Interviewer: The starting design is a nanobody against a LysR family transcriptional regulator from Lactobacillus, possibly just one domain of it.

The target sequence is: MNFKQLNYFLVVAEEGQITSAAKRLFVGQPALSYQLKQLEEELGAKLFIRQPYGIELTEAGKKLRDYAGQILTLAKNVQTEITELDRGDSFCGHDRHGRRGSGQSQRDRDQ

The starting nanobody is: QVQLVESGGGLVQPGRSLRLSCAASGYTVGSGIVAWYRQAPGKQRELVASIGYLDMPGYADSVKGRFTISRDNGKNTVYLQMNSLKPEDTAVYYCNVGGDKYWGQGTQVTVSS

A model of the two together, with the target as the first chain:
């Protein structure tokens, strides 16, 4: 299970159709379908119910949607926080080399 | 109620740049895939770029390397940076969320000498 599979799963769940999800993701539909099938096999459960008008989530699919949303949110938060530490910005506002948490608008890399 | 407001379009010369913005209300732009489409006169609306979870982007071949999609979740806004603009990029640009459900009014981009 990886972030690409979770991204694909969530987009398919939102679109309600694999074809439209593949278009919006700029990926081939066979590649998207393959990744979703691999995810289902790894989890040991079907995530989708095929319907004439599109797809719906199974109960397992609804659980995965909730957890996948949390997983991807945490992953984004980690990326953002590490980027902010590397830049040394936003809390002092203007410079990539300032101290975090000073509360002042002025900053330099010695402080 | 979901509202999307595009801005930043205009008339520019070939080779110049524009930055489009899509400000959203009633929808959190960080909670799903957001897309930019464009429609030139007499043509079908076409997908230009998308940004997925973890800011995973996608681009149509015609704009890859020239356009960059991004979003600022704090401002609930999605951007399309358009560099090296060509006359073929002339179109109304729309942002879109919720699959086919929610569309903005569009912003005109005209690239002409």
């Amino acid at each position: 299970m990886n972030f690409k599979q979770l991204n694909y799963f969530l987009v398919v769940a939102e679109e309600g159709q694999i074809t439209s999800a593949a278009k919006r993701l700029f990926v081939g539909q066979p590649a998207l379908s393959y990744q979703l099938k691999q995810l289902e096999e790894e989890l040991g459960a079907k995530l989708f119910i095929r319907q004439p008008y599109g797809i719906e989530l199974t109960e397992a699919g609804k659980k995965l949607r909730d957890y996948a949303g949390q997983i991807l949110t945490l992953a984004k938060n980690v990326q953002t926080e590490i980027t902010e530490l590397d830049r040394g910005d936003s809390f002092c506002g203007h410079d990539r080399h300032g101290r975090r948490g000073s509360g002042q608008s002025q900053r330099d890399r010695d402080q | 109620q979901v509202q999307l407001v595009e801005s930043g379009g205009g008339l520019v010369q070939p080779g110049r740049s524009l930055r489009l913005s899509c400000a959203a209300s009633g929808y959190t732009v960080g909670s799903g895939i957001v897309a930019w489409y464009r429609q030139a006169p007499g043509k079908q609306r076409e997908l230009v770029a998308s940004i997925g979870y973890l800011d995973m982007p996608g681009y149509a071949d015609s704009v890859k390397g020239r356009f960059t999609i991004s979003r600022d979740n704090g401002k609930n806004t999605v951007y399309l940076q358009m560099n090296s603009l060509k006359p073929e990029d002339t179109a109304v640009y729309y942002c879109n969320v919720g699959g086919d459900k929610y569309w903005g009014q569009g912003t005109q981009v005209t690239v002409s000498s």

With residues numbered sequentially along each chain, how does it sit?

Designer: It lies against a mostly helical surface. In CDR2, binder Tyr53, Leu54 and Met56 cover a patch including target Phe3, Asn7, Leu10 and Leu72, while Asp55 forms a salt bridge with target Lys76. Binder Ile33, Leu47, Ser50 and Asn96 gather around target Arg24. All structures and binding effects here are model predictions, not experimental findings.

Interviewer: The first trial puts histidine in place of Gly98, a CDR3 residue that grazes target Glu14. What happens?

Designer: The score is essentially unchanged, so the starting design remains the parent sequence, the best so far, on which each trial builds. His98 hydrogen-bonds to Glu14, without evident benefit.

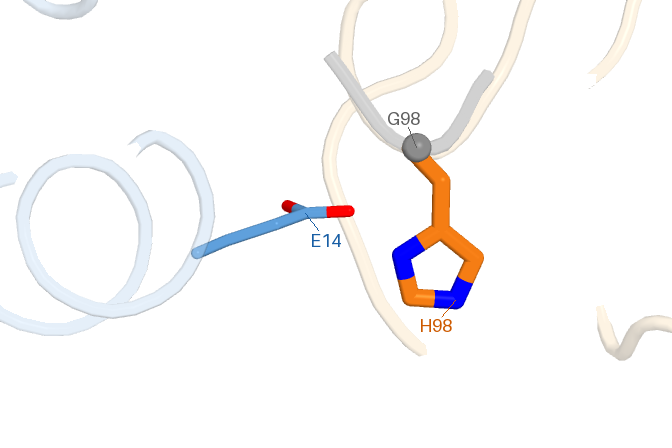
Histidine in place of binder Gly98 near target Glu14, with the old side chain gray, the new one orange and target residues blue. Throughout, dashed lines are the polar contacts of just the one model drawn; some don't hold up in repeat predictions, and the text doesn't count them.

Interviewer: What about serine in place of Ile33? This CDR1 residue rests on target Val11, Arg24 and Leu25, and its backbone bonds to Arg24.

Designer: That is superior by the score and becomes the parent sequence. Ser33 hydrogen-bonds to target Glu14 and Arg24, and binder Tyr53 gains a bond to Glu14 too. A small hydroxyl side chain probably suits these charged neighbors better than a branched hydrocarbon does.

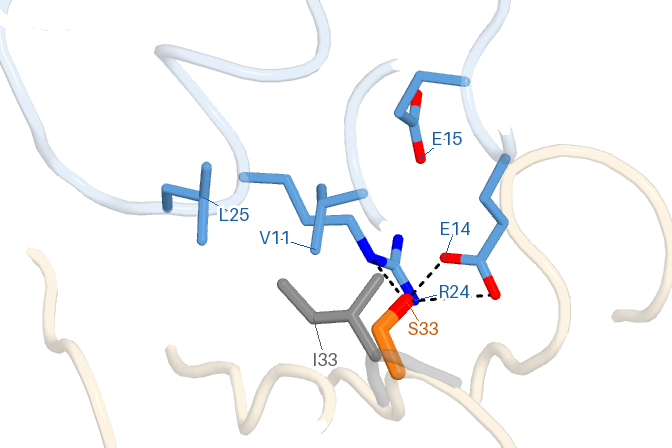
Serine in place of Ile33, with target Val11, Glu14, Arg24 and Leu25.

Interviewer: Next come serine in place of Gly52 in CDR2 and asparagine in place of Asp100 in CDR3. The glycine brushes target Asn7 and Val11; the aspartate lies near target Glu15.

Designer: By the score the pair is superior, and both join Ser33 in the parent sequence. Ser52 hydrogen-bonds to Asn7, while Asn100 removes a negative charge beside Glu15. The added bond, the relieved repulsion or both could be responsible.

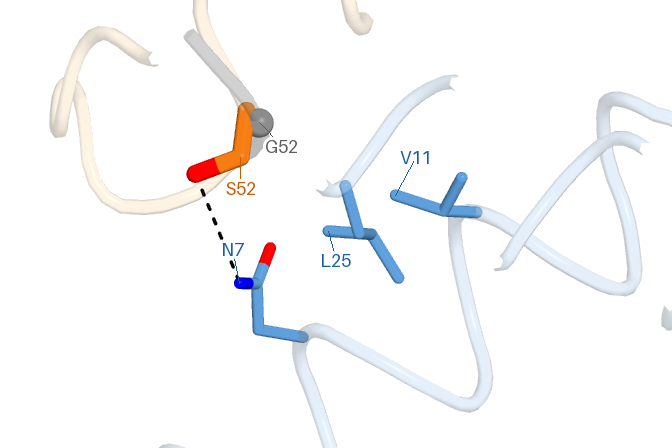
Serine in place of Gly52, with target Asn7, Val11 and Leu25.

Interviewer: Consider threonine in place of Asp55, which pairs with target Lys76, and aspartate in place of Asn96, which hydrogen-bonds to target Arg24.

Designer: The result is inferior by the score. Asp96 makes a salt bridge with Arg24, but Thr55 merely rests against Lys76. The new bridge may not repay the lost one, though the two effects cannot be separated.

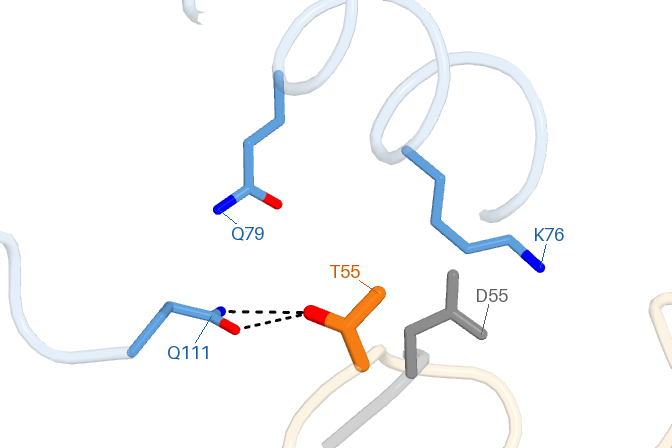
Threonine in place of Asp55, with target Lys76, Gln79 and Gln111.

Interviewer: Now take phenylalanine in place of Tyr53 and serine in place of Gly99. The tyrosine lies on target Leu10, Val11 and Glu14, bonding to Glu14 and, through its backbone, Asn7. The glycine skims target Glu14, Glu15 and Arg24.

Designer: This combination is also inferior. Phe53 keeps Asn7, Leu10 and Val11 but loses Glu14, while Ser99 bonds to Glu15. The cost might lie in the missing hydroxyl or in giving up a flexible glycine.

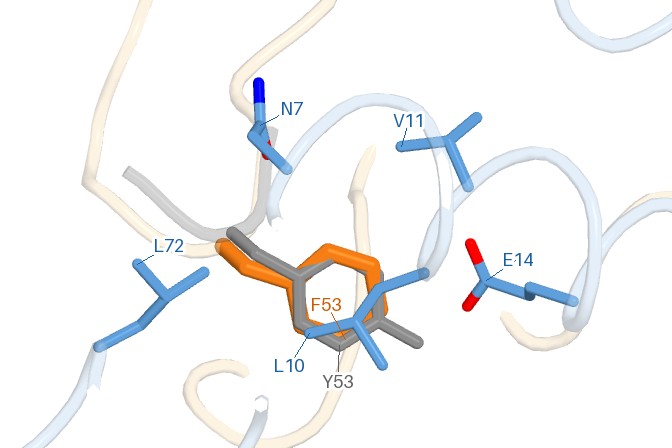
Phenylalanine in place of Tyr53, with target Asn7, Leu10, Val11, Glu14 and Leu72.

Interviewer: How about leucine in place of Gly30, barely reaching target Lys76 from CDR1, and methionine in place of Ser52, the partner of target Asn7?

Designer: They are inferior to the parent sequence by the score. Leu30 finds no stable contact. Met52 lies on target Arg24 and Leu25 instead of bonding to Asn7, and binder Ser33 loses Glu14. The longer side chain plausibly disturbs the polar network.

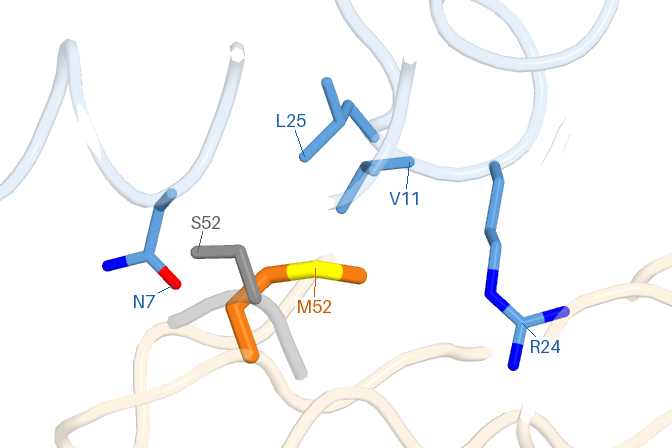
Methionine in place of Ser52, with the old binder overlaid on the new pose and target Asn7, Val11, Arg24 and Leu25.

Interviewer: Suppose we have tyrosine in place of Ser50, which bonds from CDR2 to the backbone of target Arg24, and histidine in place of Asn100, which grazes target Glu15.

Designer: The score marks that as far inferior. No reliable binding arrangement emerges, so contacts cannot explain it. Crowding by the ring at position 50 is one possibility.

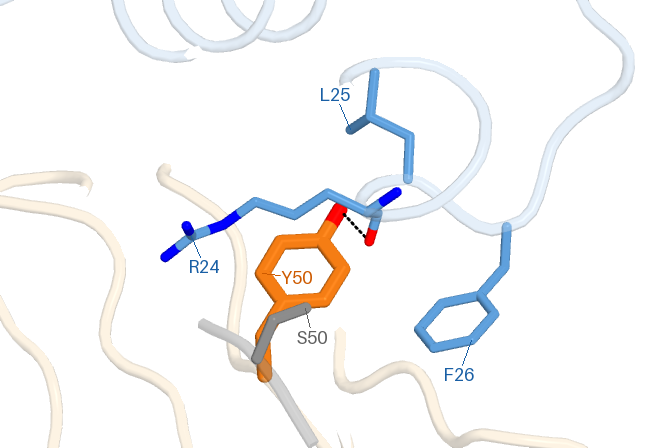
Tyrosine in place of Ser50, with target Arg24, Leu25 and Phe26.

Interviewer: Another trial combines serine in place of Val34, a CDR1 residue just touching target Arg24, with phenylalanine in place of Tyr53, the ring bonded to target Glu14.

Designer: It comes out about level, and the parent sequence stays. Ser34 remains marginal. Phe53 keeps its packing, including Glu14 this time, and adds a backbone bond to target Lys76. The tyrosine hydroxyl therefore seems dispensable in some settings.

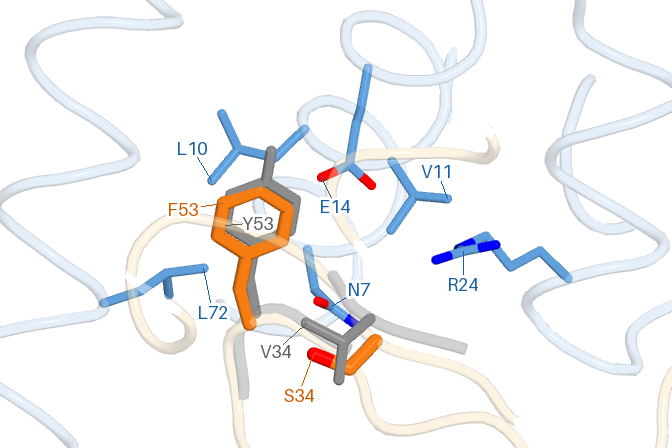
Phenylalanine in place of Tyr53 and serine in place of Val34, with target Asn7, Leu10, Val11, Glu14, Arg24 and Leu72.

Interviewer: And phenylalanine in place of Tyr53 alongside isoleucine in place of Ser33? Both outgoing residues bond to target Glu14, and the serine also to Arg24.

Designer: That version is inferior by the score. Ile33 returns to target Val11, Arg24 and Leu25, and Phe53 shifts toward target Leu72. Neither holds Glu14 any longer, which likely contributes.

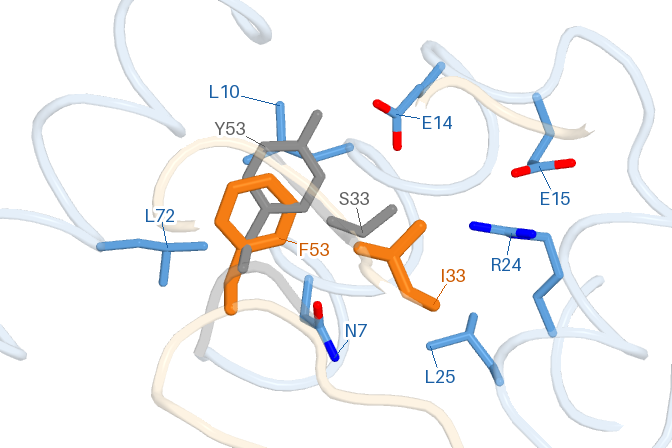
Phenylalanine in place of Tyr53 and isoleucine in place of Ser33, with target Asn7, Leu10, Glu14, Arg24, Leu25 and Leu72.

Interviewer: What of threonine in place of Gly30 and valine in place of Asn100? The old residues only brush target Lys76 and Glu15, respectively.

Designer: The score hardly moves, and neither is kept. Thr30 gains a backbone bond to Lys76, binder Asp55 loses its packing there, and Val100 stays peripheral. Both positions appear to have some latitude.

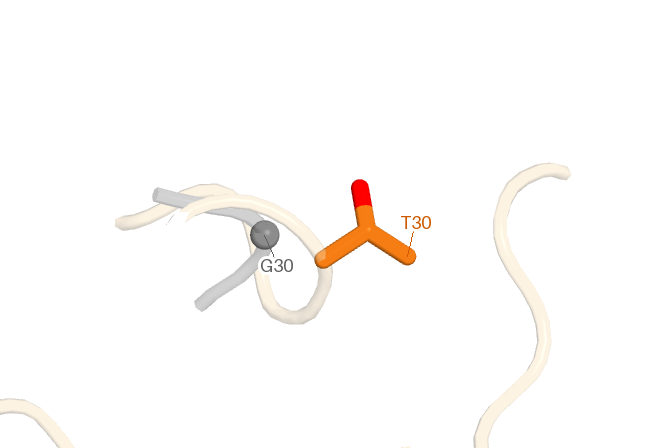
Threonine in place of Gly30, with no target residue close enough to be drawn.

Interviewer: Then there is glutamate in place of Ser33, which links target Glu14 and Arg24, with arginine in place of Gly99, which skims those two and Glu15.

Designer: This is inferior by a wide margin, and the complex has no trustworthy predicted pose. Glu33 might repel Glu14, or Arg99 might crowd and repel Arg24, but no contacts are available to check that.

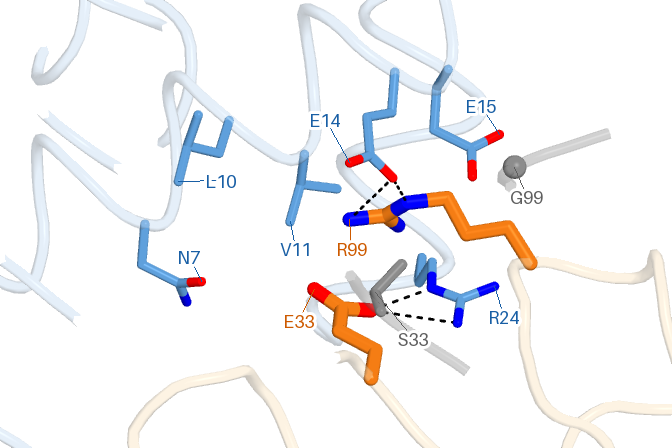
Arginine in place of Gly99 and glutamate in place of Ser33, with target residues including Glu14, Glu15 and Arg24.

Interviewer: What does phenylalanine in place of Ser50 do alone, given the serine's bond to the backbone of target Arg24?

Designer: It is far inferior by the score. The ring packs against target Val11, Arg24 and Leu25, and binder Tyr37 and Gly99 gain bonds to Arg24. Yet the Ser50 bond disappears, as does the side-chain bond from binder Ser33 to Arg24. The site seems to need a small polar residue more than extra hydrophobic contact.

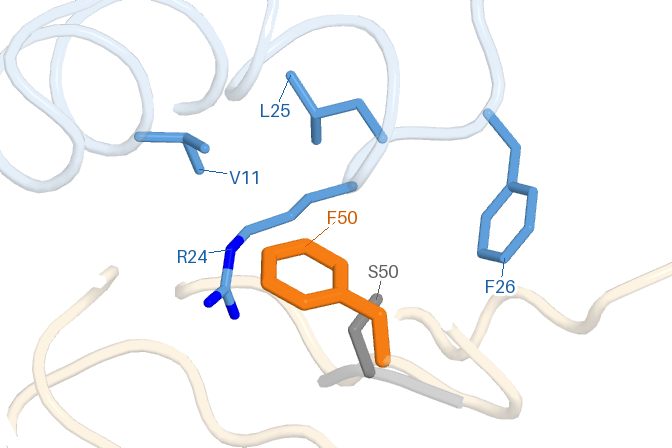
Phenylalanine in place of Ser50, with target Val11, Arg24, Leu25 and Phe26.

Interviewer: And arginine in place of that same Ser50, with proline in place of Val97, a CDR3 residue grazing target Arg24?

Designer: Again the design is greatly inferior, with no dependable pose. Arginine would bring bulk and positive charge beside Arg24, consistent with the other large residues at position 50, though proline could also distort CDR3.

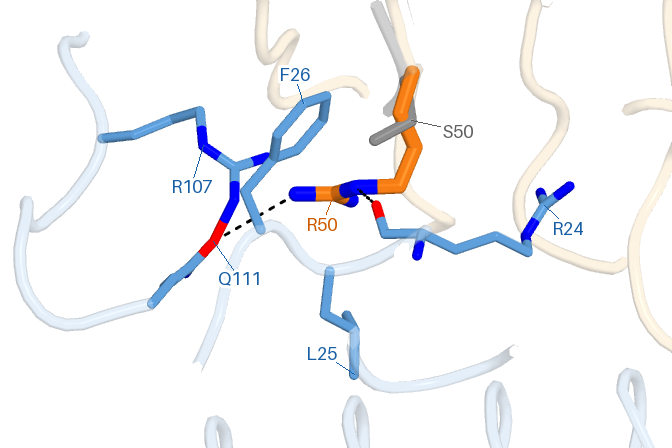
Arginine in place of Ser50, with target residues including Arg24, Leu25 and Phe26.

Interviewer: Take leucine in place of Tyr53, whose contacts span target Asn7, Leu10, Val11 and Glu14.

Designer: By the score, leucine is inferior. It gives up those contacts and rests only on target Leu72. Since phenylalanine retains much more of the packing, an aromatic ring probably fits this helix face better.

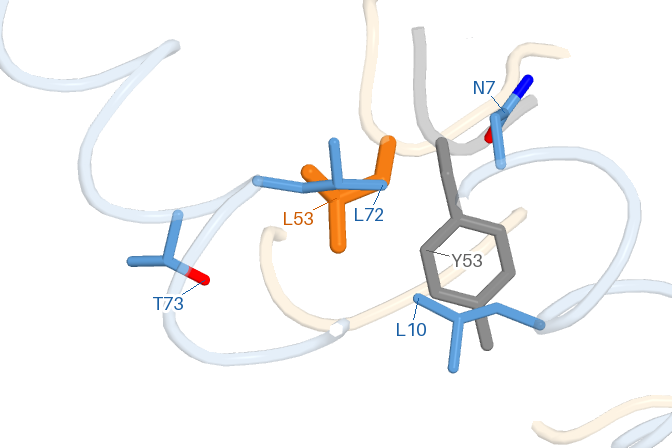
Leucine in place of Tyr53, with the old binder overlaid on the new pose and target Asn7, Leu10, Leu72 and Thr73.

Interviewer: What follows from tyrosine in place of Ser52, bonded to target Asn7, and aspartate in place of Gly99, near target Glu14, Glu15 and Arg24?

Designer: A far inferior score, and no convincing pose to inspect. Tyrosine may be too large, and aspartate may repel the two glutamates; neither explanation is isolated.

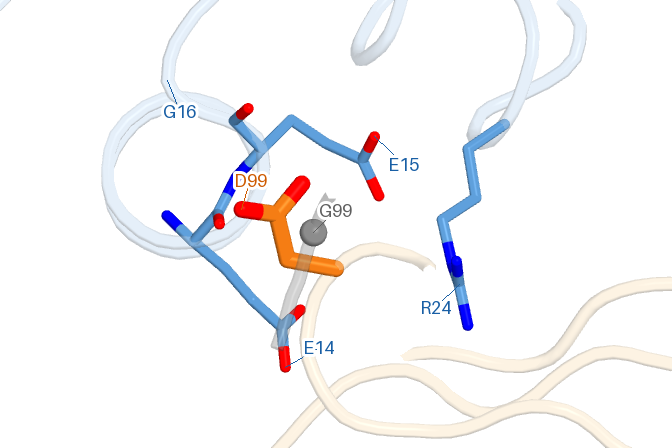
Aspartate in place of Gly99, with target Glu14, Glu15 and Arg24.

Interviewer: How does valine in place of Ser52, the Asn7 partner, fare with arginine in place of Tyr59, which just reaches target Phe26 from CDR2?

Designer: The pair is markedly inferior by the score. Val52 settles on target Val11 and Leu25 without the Asn7 bond, while Arg59 still scarcely meets Phe26. As with methionine, hydrophobic packing may be a poor exchange at position 52, though Arg59 could share the blame.

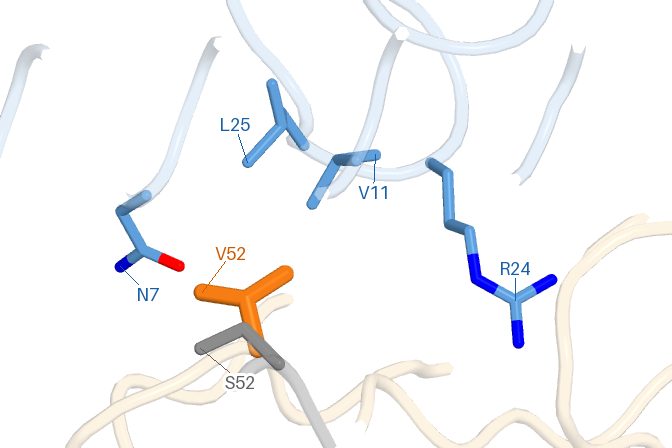
Valine in place of Ser52, with target Asn7, Val11, Arg24 and Leu25.

Interviewer: In CDR3, consider tyrosine in place of Gly98 and serine in place of Gly99. Both glycines brush target Glu14, and Gly99 also Glu15 and Arg24.

Designer: Together they are inferior. Tyr98 makes only glancing contact, Ser99 bonds to Glu15, and binder Tyr53 loses its packing on Glu14. Every design replacing Gly99 falls behind, suggesting that glycine suits this loop, although each carries a second substitution.

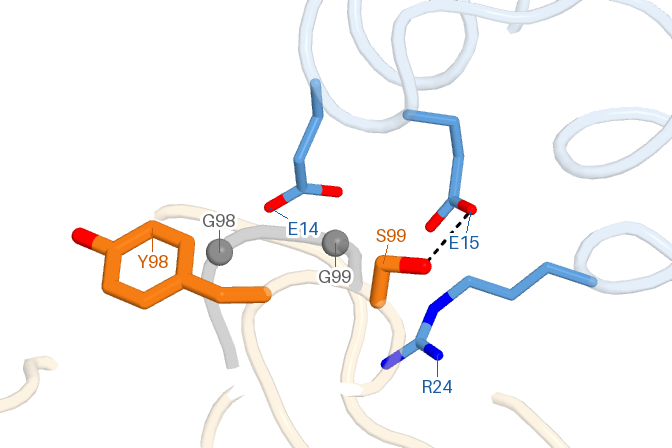
Serine in place of Gly99 and tyrosine in place of Gly98, with target Glu14, Glu15 and Arg24.

Interviewer: What about isoleucine in place of Ser33 by itself, replacing the residue that bonds to target Glu14 and Arg24?

Designer: The score rates it inferior. Ile33 packs on target Val11, Arg24 and Leu25 without those bonds, and binder Tyr53 loses Glu14 as well. Serine apparently helps its neighbor engage the target too.

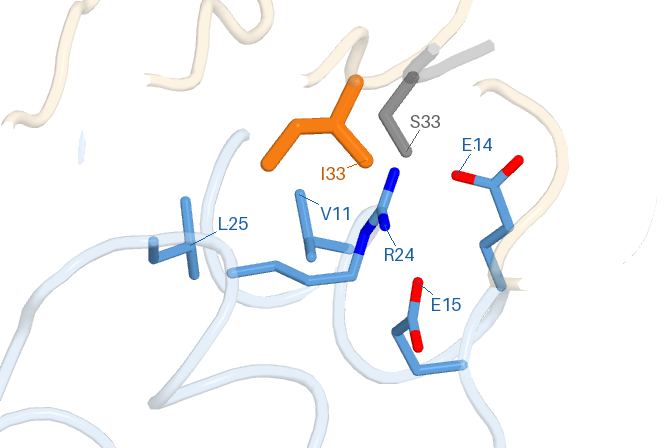
Isoleucine in place of Ser33, with target Val11, Glu14, Arg24 and Leu25.

Interviewer: Which design is best overall?

Designer: The one with serine in place of Ile33, serine in place of Gly52 and asparagine in place of Asp100. It is far superior to the start by the score, with a moderately confident predicted interface.

Its sequence is: QVQLVESGGGLVQPGRSLRLSCAASGYTVGSGSVAWYRQAPGKQRELVASISYLDMPGYADSVKGRFTISRDNGKNTVYLQMNSLKPEDTAVYYCNVGGNKYWGQGTQVTVSS

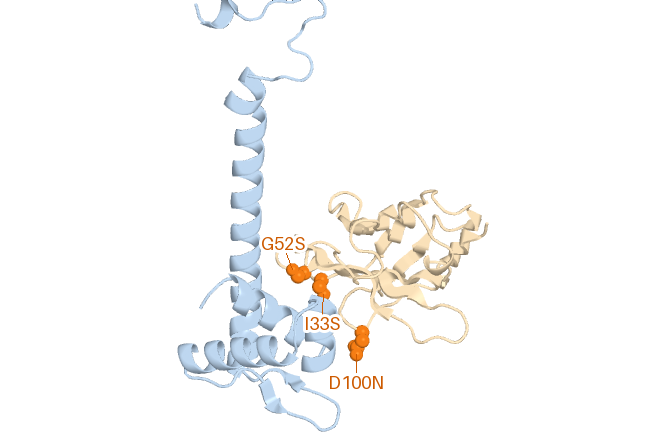
The whole final complex, with the target pale blue, the binder pale orange and side chains that differ from the start as orange spheres.

Interviewer: So what does this target want from a binder?

Designer: The predictions favor small polar side chains at the center: binder Ser33 between target Glu14 and Arg24, Ser50 at the Arg24 backbone and, less directly tested, Ser52 at target Asn7. Beside them, they favor an aromatic residue at position 53 over target Leu10 and Val11.

Around that center, the best model has binder Leu47 on target Arg24 and Phe26, and Leu54 on target Phe3, Asn7 and Leu72, though neither leucine is varied. It also retains binder Asp55 opposite target Lys76 and Asn96 bonded to target Arg24.

The predictions argue against bulk at position 50 and isoleucine at 33. More tentatively, they discourage larger or hydrophobic residues at 52, replacing Gly99, and negative charge near target Glu15. Added contacts do not reliably improve predicted binding, especially when they displace the central hydrogen bonds.